Scientist: Which surface of the target does the binder cover?

Colleague: A mostly helical face of DndE, a DNA sulfur modification protein from Candidatus Thiosymbion oneisti. Hydrophobic side chains lie there among arginines, beside a loop bearing a glutamine and a tyrosine.

Scientist: The target sequence is: MKPPVDHIRISSKGKETLIKLKKRTGIAHWNQLCRLALCRSLHLATKPTLPGPLDTAIEIDWKTFAGQYDSIFSALLLIRASRDGVRVDSPEELTSYVRAHLERGISTLNSIKALGDVVVQQVRI

The starting design, a 63-residue minibinder, is: MSKIFKAFKSKGGYKKVKPAIIKYLKKGLKIIKKEKDKEEKAELFDRVIKELTELMMNLIANE

Folding the sequences together gives this model.
Amino acid sequence: MKPPVDHIRISSKGKETLIKLKKRTGIAHWNQLCRLALCRSLHLATKPTLPGPLDTAIEIDWKTFAGQYDSIFSALLLIRASRDGVRVDSPEELTSYVRAHLERGISTLNSIKALGDVVVQQVRI
Amino acid sequence: MSKIFKAFKSKGGYKKVKPAIIKYLKKGLKIIKKEKDKEEKAELFDRVIKELTELMMNLIANE
Repeated sequence: MKPPVDHIRISSKGKETLIKLKKRTGIAHWNQLCRLALCRSLHLATKPTLPGPLDTAIEIDWKTFAGQYDSIFSALLLIRASRDGVRVDSPEELTSYVRAHLERGISTLNSIKALGDVVVQQVRI
Repeated sequence: MSKIFKAFKSKGGYKKVKPAIIKYLKKGLKIIKKEKDKEEKAELFDRVIKELTELMMNLIANE
């Protein structure tokens, strides 16, 4: 499956939060935190919106960001974008959409103390 | 979905559970495509995405 974007881009505010999280959680790699951020945002039922024009302080190519999860992240993003009414054939809309998810996801991570706190609740059968 | 996560924990690794994840996603999308009620369709989307994102967060956290 084609990646939805060539790069992920994170604002200066997002970077500041990730620095604190990296120190707080002991996670060594930006890509792991960014992957968790994406999932946390996708887990939320509401469509994310960008608060306004954003700078770029961190830029990671899609392959490095997604790693072994490339096809699953691509599928999740395209499915959720379709559900949210985002034009998946518009690179501009899709780029803005992915940015919105990452910024929201990073923001939701701001309150965690440890890696175990990142995971929402596992439902037991 | 919890069966997939249990398999991940016991046998180790996203690579071994990836086919089951893909199968779950494909099955969910087929069910969603057949649903004609707008509200039920949206709920099915939310359930598939929620369950899959929960699984993915567990996999990523255990890298």

How do they meet?

Colleague: The binder's second helix lies against the target's I72 and I79, while its third runs from the target's R83 past H43 to L36. Every structure and outcome here is computed, and none is measured. Each mutant of the binder is compared with the incumbent, the best design so far.

Scientist: What happens with K18Q, L25K, D46N and M56E?

Colleague: They are predicted to destabilize the complex severely, leaving no reliable pose. L25 and M56 become charged where they met the target's I79, Y69 and I72, and D46 gives up the charge that paired with the target's R83. Any of these could be costly.

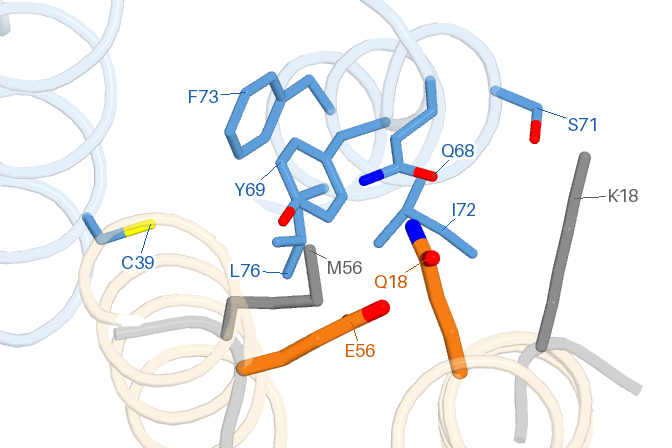
M56E and K18Q laid onto the earlier pose near target Y69, S71 and I72, with old side chains gray, new ones orange and target residues blue. Each close-up shows one of several predicted models, with close polar atoms joined by dashes; some don't hold up in repeat predictions, and the text doesn't count them.

Scientist: And Y14E, I22E, M56W and M57K?

Colleague: Again the prediction is strong destabilization, with no trustworthy placement. Y14, I22 and M56 all touched the target's I72, and M57 lay across its L36, C39, R40 and H43. Three new charges and a bulky ring probably suit that largely nonpolar surface poorly.

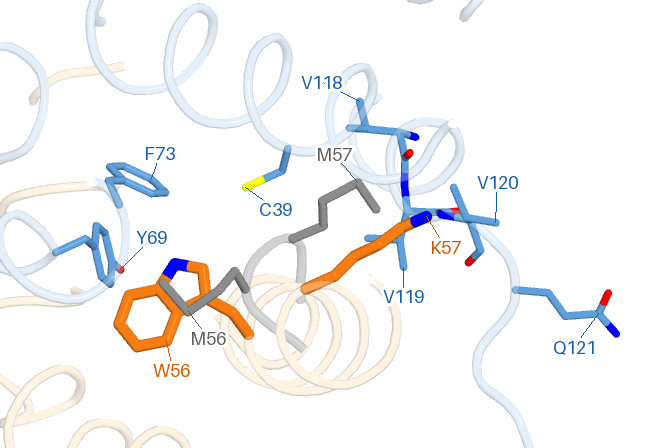
M57K and M56W laid onto the earlier pose near target C39, Y69 and F73.

Scientist: What about A61L alone?

Colleague: It is predicted to stabilize the complex, and the mutant becomes the incumbent. Near the end of the binder's third helix, alanine touched the target's L115, whereas leucine reaches L36 and V118. The larger side chain seems to fill hydrophobic space that a methyl group leaves open.

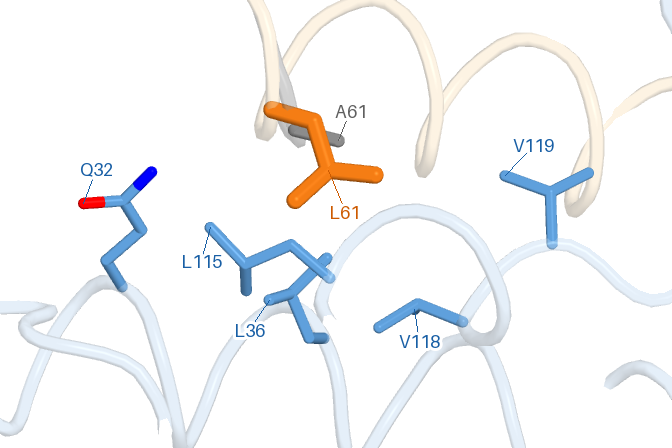
A61L with target L36, L115 and V118.

Scientist: Suppose we add Y14A, I60M and E63D.

Colleague: The modelled complex is greatly destabilized. Alanine loses the tyrosine's hold on the target's Q68, Y69 and I72. The shorter D63, at the binder's tip, keeps neither the salt bridge to the target's R35 nor the hydrogen bonds to Q68 and Y69. M60 reaches the target's C39 and F73 but drops a backbone hydrogen bond with Q32.

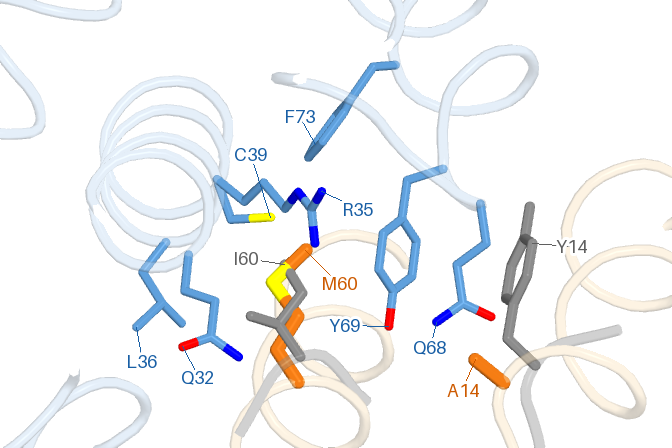
I60M and Y14A with target Q32, C39, Q68, Y69 and F73.

Scientist: How about K50R, N58E, I60M and E63Q?

Colleague: This set is predicted to destabilize the complex. R50 touches the target's H43 as lysine did, and position 58 stays marginal. M60 again loses the bond with the target's Q32, while neutral Q63 keeps its hydrogen bonds but cannot form the salt bridge. Either loss could contribute.

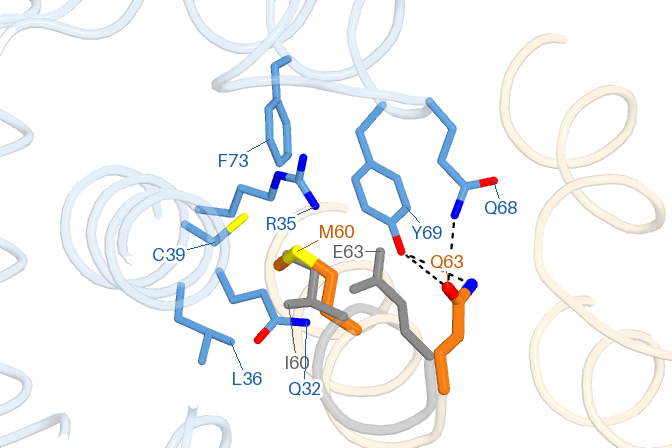
I60M and E63Q with target Q32, R35, Q68 and Y69.

Scientist: And S2L, Y14E, L29M and I60W?

Colleague: Destabilization is predicted, along with a shifted pose. E14 leaves the target's Q68, Y69 and I72, M29 leaves its I79, and position 2 still has no steady partner. W60 hydrogen-bonds to the target's Y69 in place of Q32, and its bulk may help displace the binder.

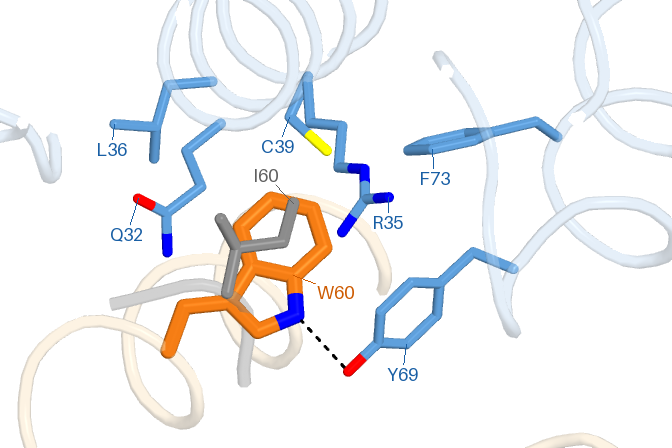
I60W with target Q32, R35, L36 and Y69.

Scientist: What do I22M, K50G and N58K do?

Colleague: Together they stabilize the predicted complex, so all three enter the incumbent. In the binder's second helix, M22 settles against the target's I72, which isoleucine only grazed. G50 nearly lets go of the target's H43, and K58 has no lasting contact. Methionine's reach is a plausible reason, though nothing isolates it.

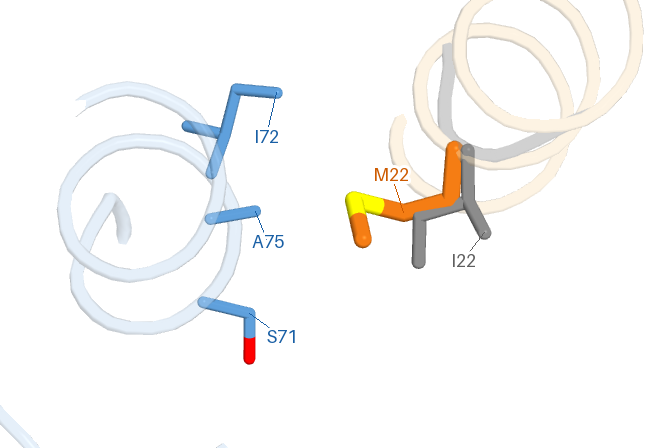
I22M with target S71, I72 and A75.

Scientist: What about Y14R by itself?

Colleague: That substitution is predicted to destabilize the complex sharply. The tyrosine lay against the target's Q68 and Y69, and arginine finds no steady partner. The binder's K18 moves onto the target's Q68 and I72, apparently without compensating. This patch seems to favor a ring or similar nonpolar cover over a flexible, charged side chain.

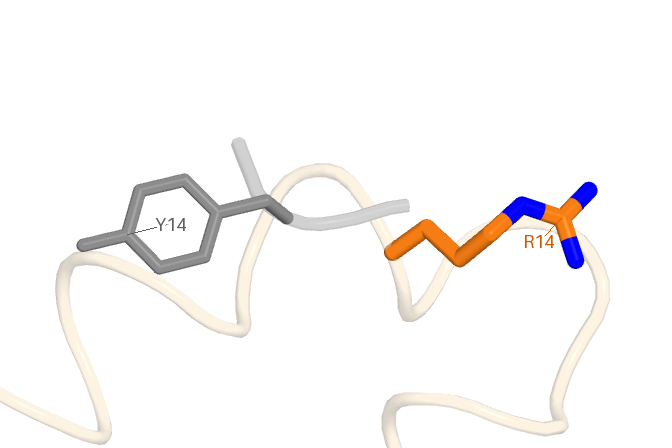
Y14R, with the old binder laid onto the new pose and no target residue close enough to draw.

Scientist: And V17I?

Colleague: The complex is predicted to be less stable. Neither side chain holds the target from this second-helix position. The binder's E63 trades its salt bridge with the target's R35 for a hydrogen bond to Q68, but local contacts don't explain the result.

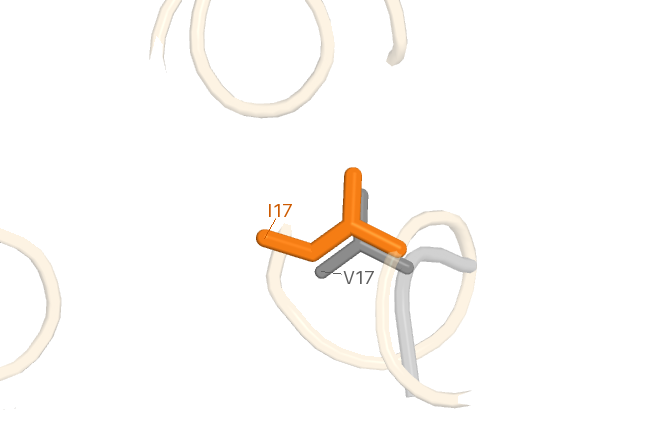
V17I, with no target residue close enough to draw.

Scientist: How do L29E, M56F and L61F fare?

Colleague: They are expected to destabilize the complex heavily, and no dependable pose emerges. Glutamate puts charge where leucine met the target's I79. Rigid rings replace M56, against the target's Y69 and I72, and L61, against its L36. Crowding or the charge could be responsible.

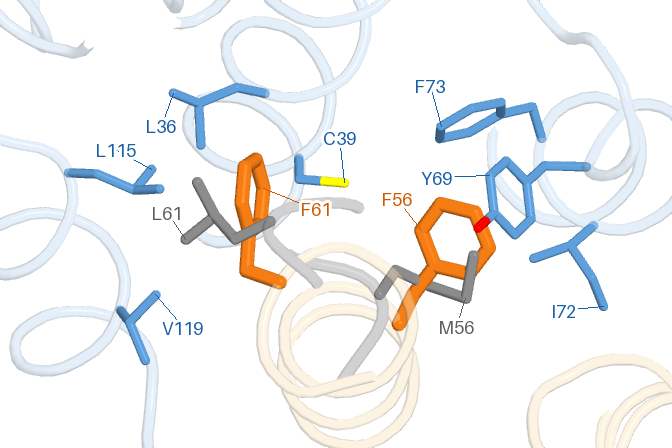
L61F and M56F with target L36, Y69 and I72.

Scientist: Consider L29K, D46E and E63I.

Colleague: The prediction is a destabilized complex. K29 still touches the target's I79, but the longer E46 switches its salt bridge from the target's R83 to R80. I63 cannot make glutamate's polar bonds with the target's R35 and Y69, and loses contact. Changes at either end of the interface may count.

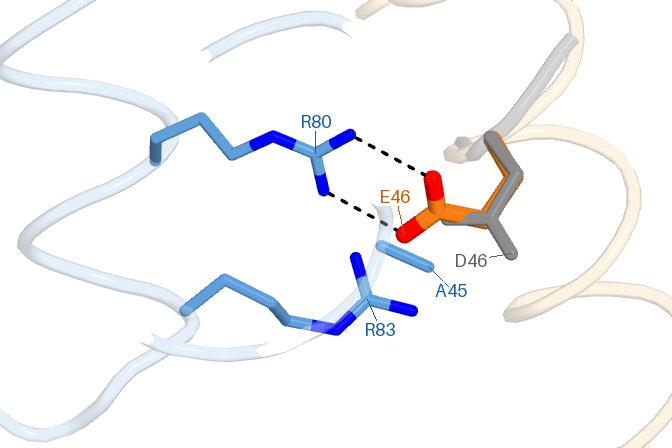
D46E with target A45, R80 and R83.

Scientist: And L29M, L52Y, K58R and E63D?

Colleague: A large destabilization is predicted. M29 keeps the target's I79 and R58 gains V119, but Y52 only brushes L76, where leucine sat well. D63 hydrogen-bonds to the target's Q68 and Y69 without bridging to R35. A poorly fitting ring and a shortened acid are both candidates.

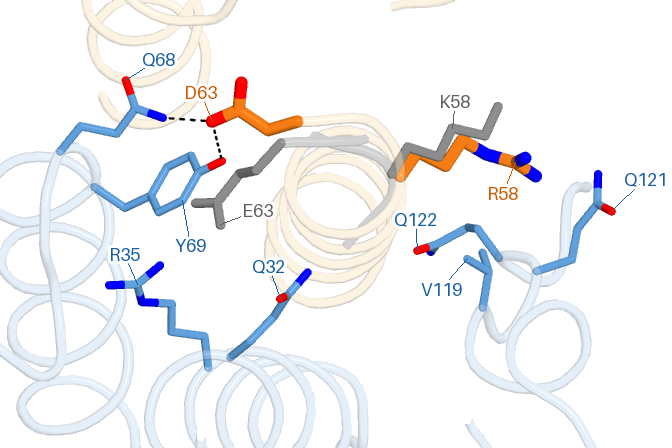
E63D and K58R with target R35, Q68, Y69 and V119.

Scientist: What about L29I, F45Q, I49V and T53S?

Colleague: This mutant is predicted to stabilize the complex and takes over as incumbent. I29 and Q45 retain the target's I79. V49 meets the target's L42, I79 and R80, where isoleucine had only glancing contacts, and S53 adds C39 to L42 and H43. The binder's Y14 also regains the target's I72 and hydrogen-bonds to the Q68 backbone. Smaller side chains may let the third helix seat more closely, though the credit is shared.

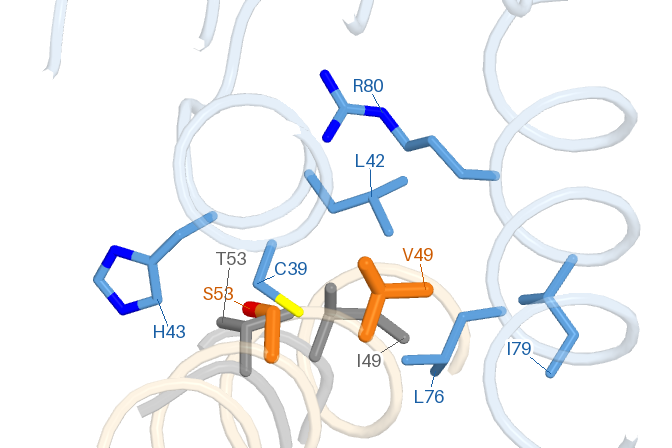
T53S and I49V with target C39, L42, H43, I79 and R80.

Scientist: And S2D?

Colleague: Predicted stability is essentially unchanged, so the incumbent stays. Neither serine nor aspartate engages the target from the start of the first helix, which presumably leaves room for the charge.

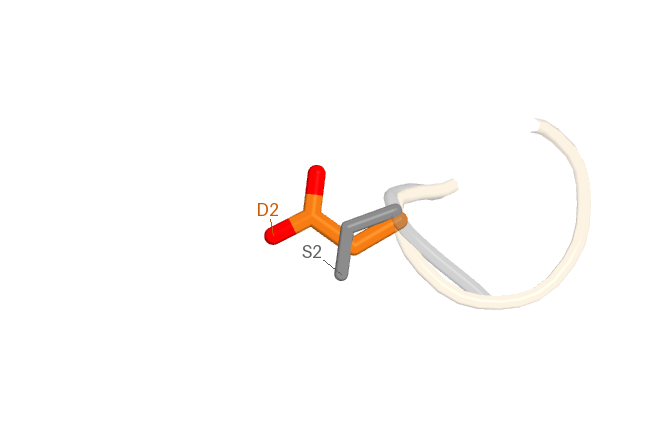
S2D, with no target residue close enough to draw.

Scientist: What does S53P do?

Colleague: It strongly destabilizes the modelled complex. Proline keeps the target's L42 and H43 but loses C39, and the binder's D46 no longer pairs with the target's R83. Lacking a backbone NH, proline probably distorts the third helix in the middle of the interface.

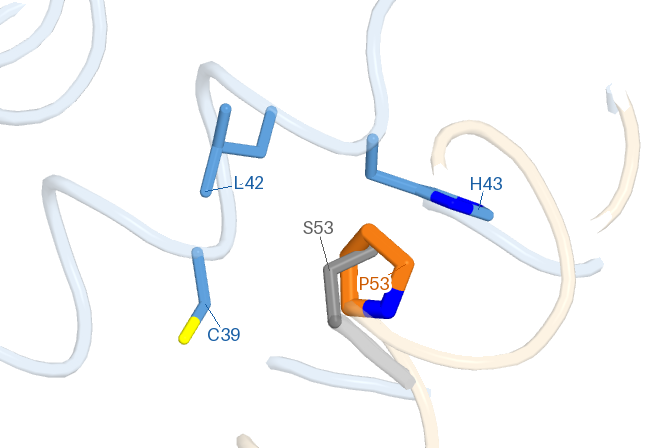
S53P with target C39, L42 and H43.

Scientist: How about L25I, Q45P, V49Y and L61M?

Colleague: Severe destabilization is predicted, with no credible pose. P45 could disrupt the third helix, and Y49 may be too large for valine's place among the target's L42, I79 and R80. The milder substitutions, facing the target's A75 and L36, cannot be judged separately.

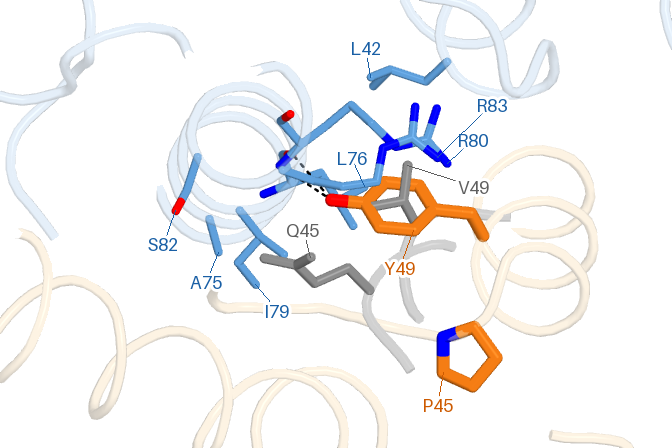
V49Y and Q45P with target L42, I79, R80 and R83.

Scientist: And Y14R together with K18I and L52V?

Colleague: The predicted complex is about as stable as before, and the incumbent remains. R14 again has no steady contact, but I18, a helical turn along, now covers the target's Q68, Y69 and I72. V52 keeps the target's L76. Since Y14R alone was so costly in an earlier incumbent, isoleucine probably takes over the tyrosine's job.

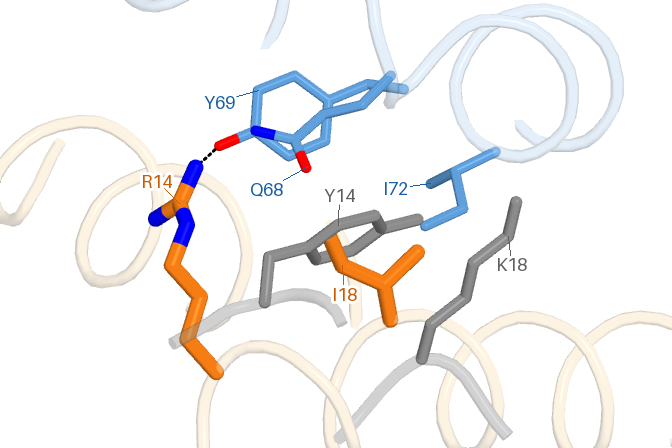
Y14R and K18I with target Q68, Y69 and I72.

Scientist: What about K18L, Q45N, V49I and S53M?

Colleague: These are predicted to destabilize the complex greatly. L18 covers the target's Q68, Y69 and I72, but the binder's Y14 loses most of its hold there. M53 extends to the target's L76, while N45 and I49 pull away from I79. Added bulk may lift the third helix, or positions 14 and 18 may compete.

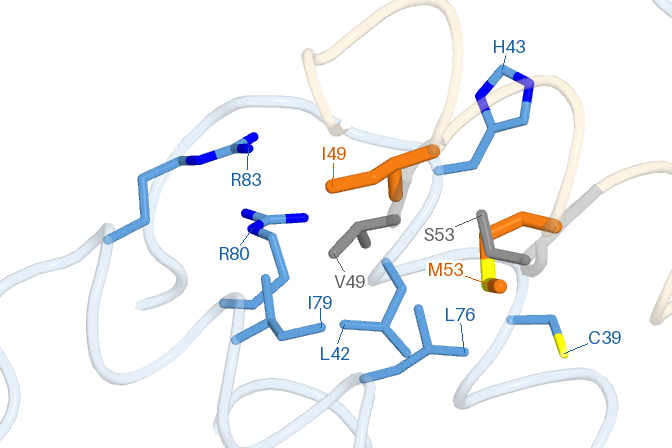
S53M and V49I with target L42, H43, L76 and I79.

Scientist: Which design is best overall?

Colleague: The one carrying I22M, L29I, F45Q, I49V, K50G, T53S, N58K and A61L. It is predicted to form a far more stable complex than the starting design, with a confidently modelled interface.

Its sequence is: MSKIFKAFKSKGGYKKVKPAIMKYLKKGIKIIKKEKDKEEKAELQDRVVGELSELMMKLILNE

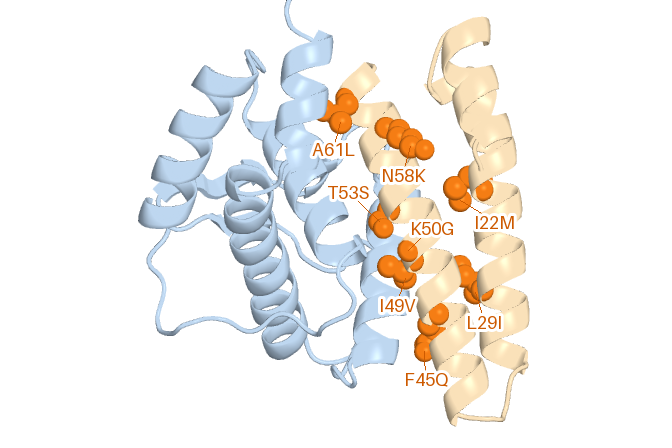
The whole final complex, target pale blue and binder pale orange, with side chains that differ from the start as orange spheres.

Scientist: So what does this target want from a binder?

Colleague: The predictions favor nonpolar cover over the target's Q68, Y69 and I72, from tyrosine at binder position 14 or perhaps isoleucine at 18, with M22 and M56 alongside. Around the target's L36 they favor aliphatic side chains: the binder's M57, I60 and especially L61, whose benefit appears on its own.

Small side chains at binder positions 49 and 53 seem to suit the target's L42, H43 and I79, with the binder's L52 against L76 and I29 against I79. At the edges, the favored design keeps binder D46 paired with the target's R83 and binder E63 hydrogen-bonded to its Y69, although those preferences rest on combined substitutions.

The predictions argue against leaving the target's Y69 patch uncovered or putting proline in the binder's third helix. More tentatively, they disfavor charges on the hydrophobic face and bulky rings at binder positions 49, 52, 56, 60 and 61.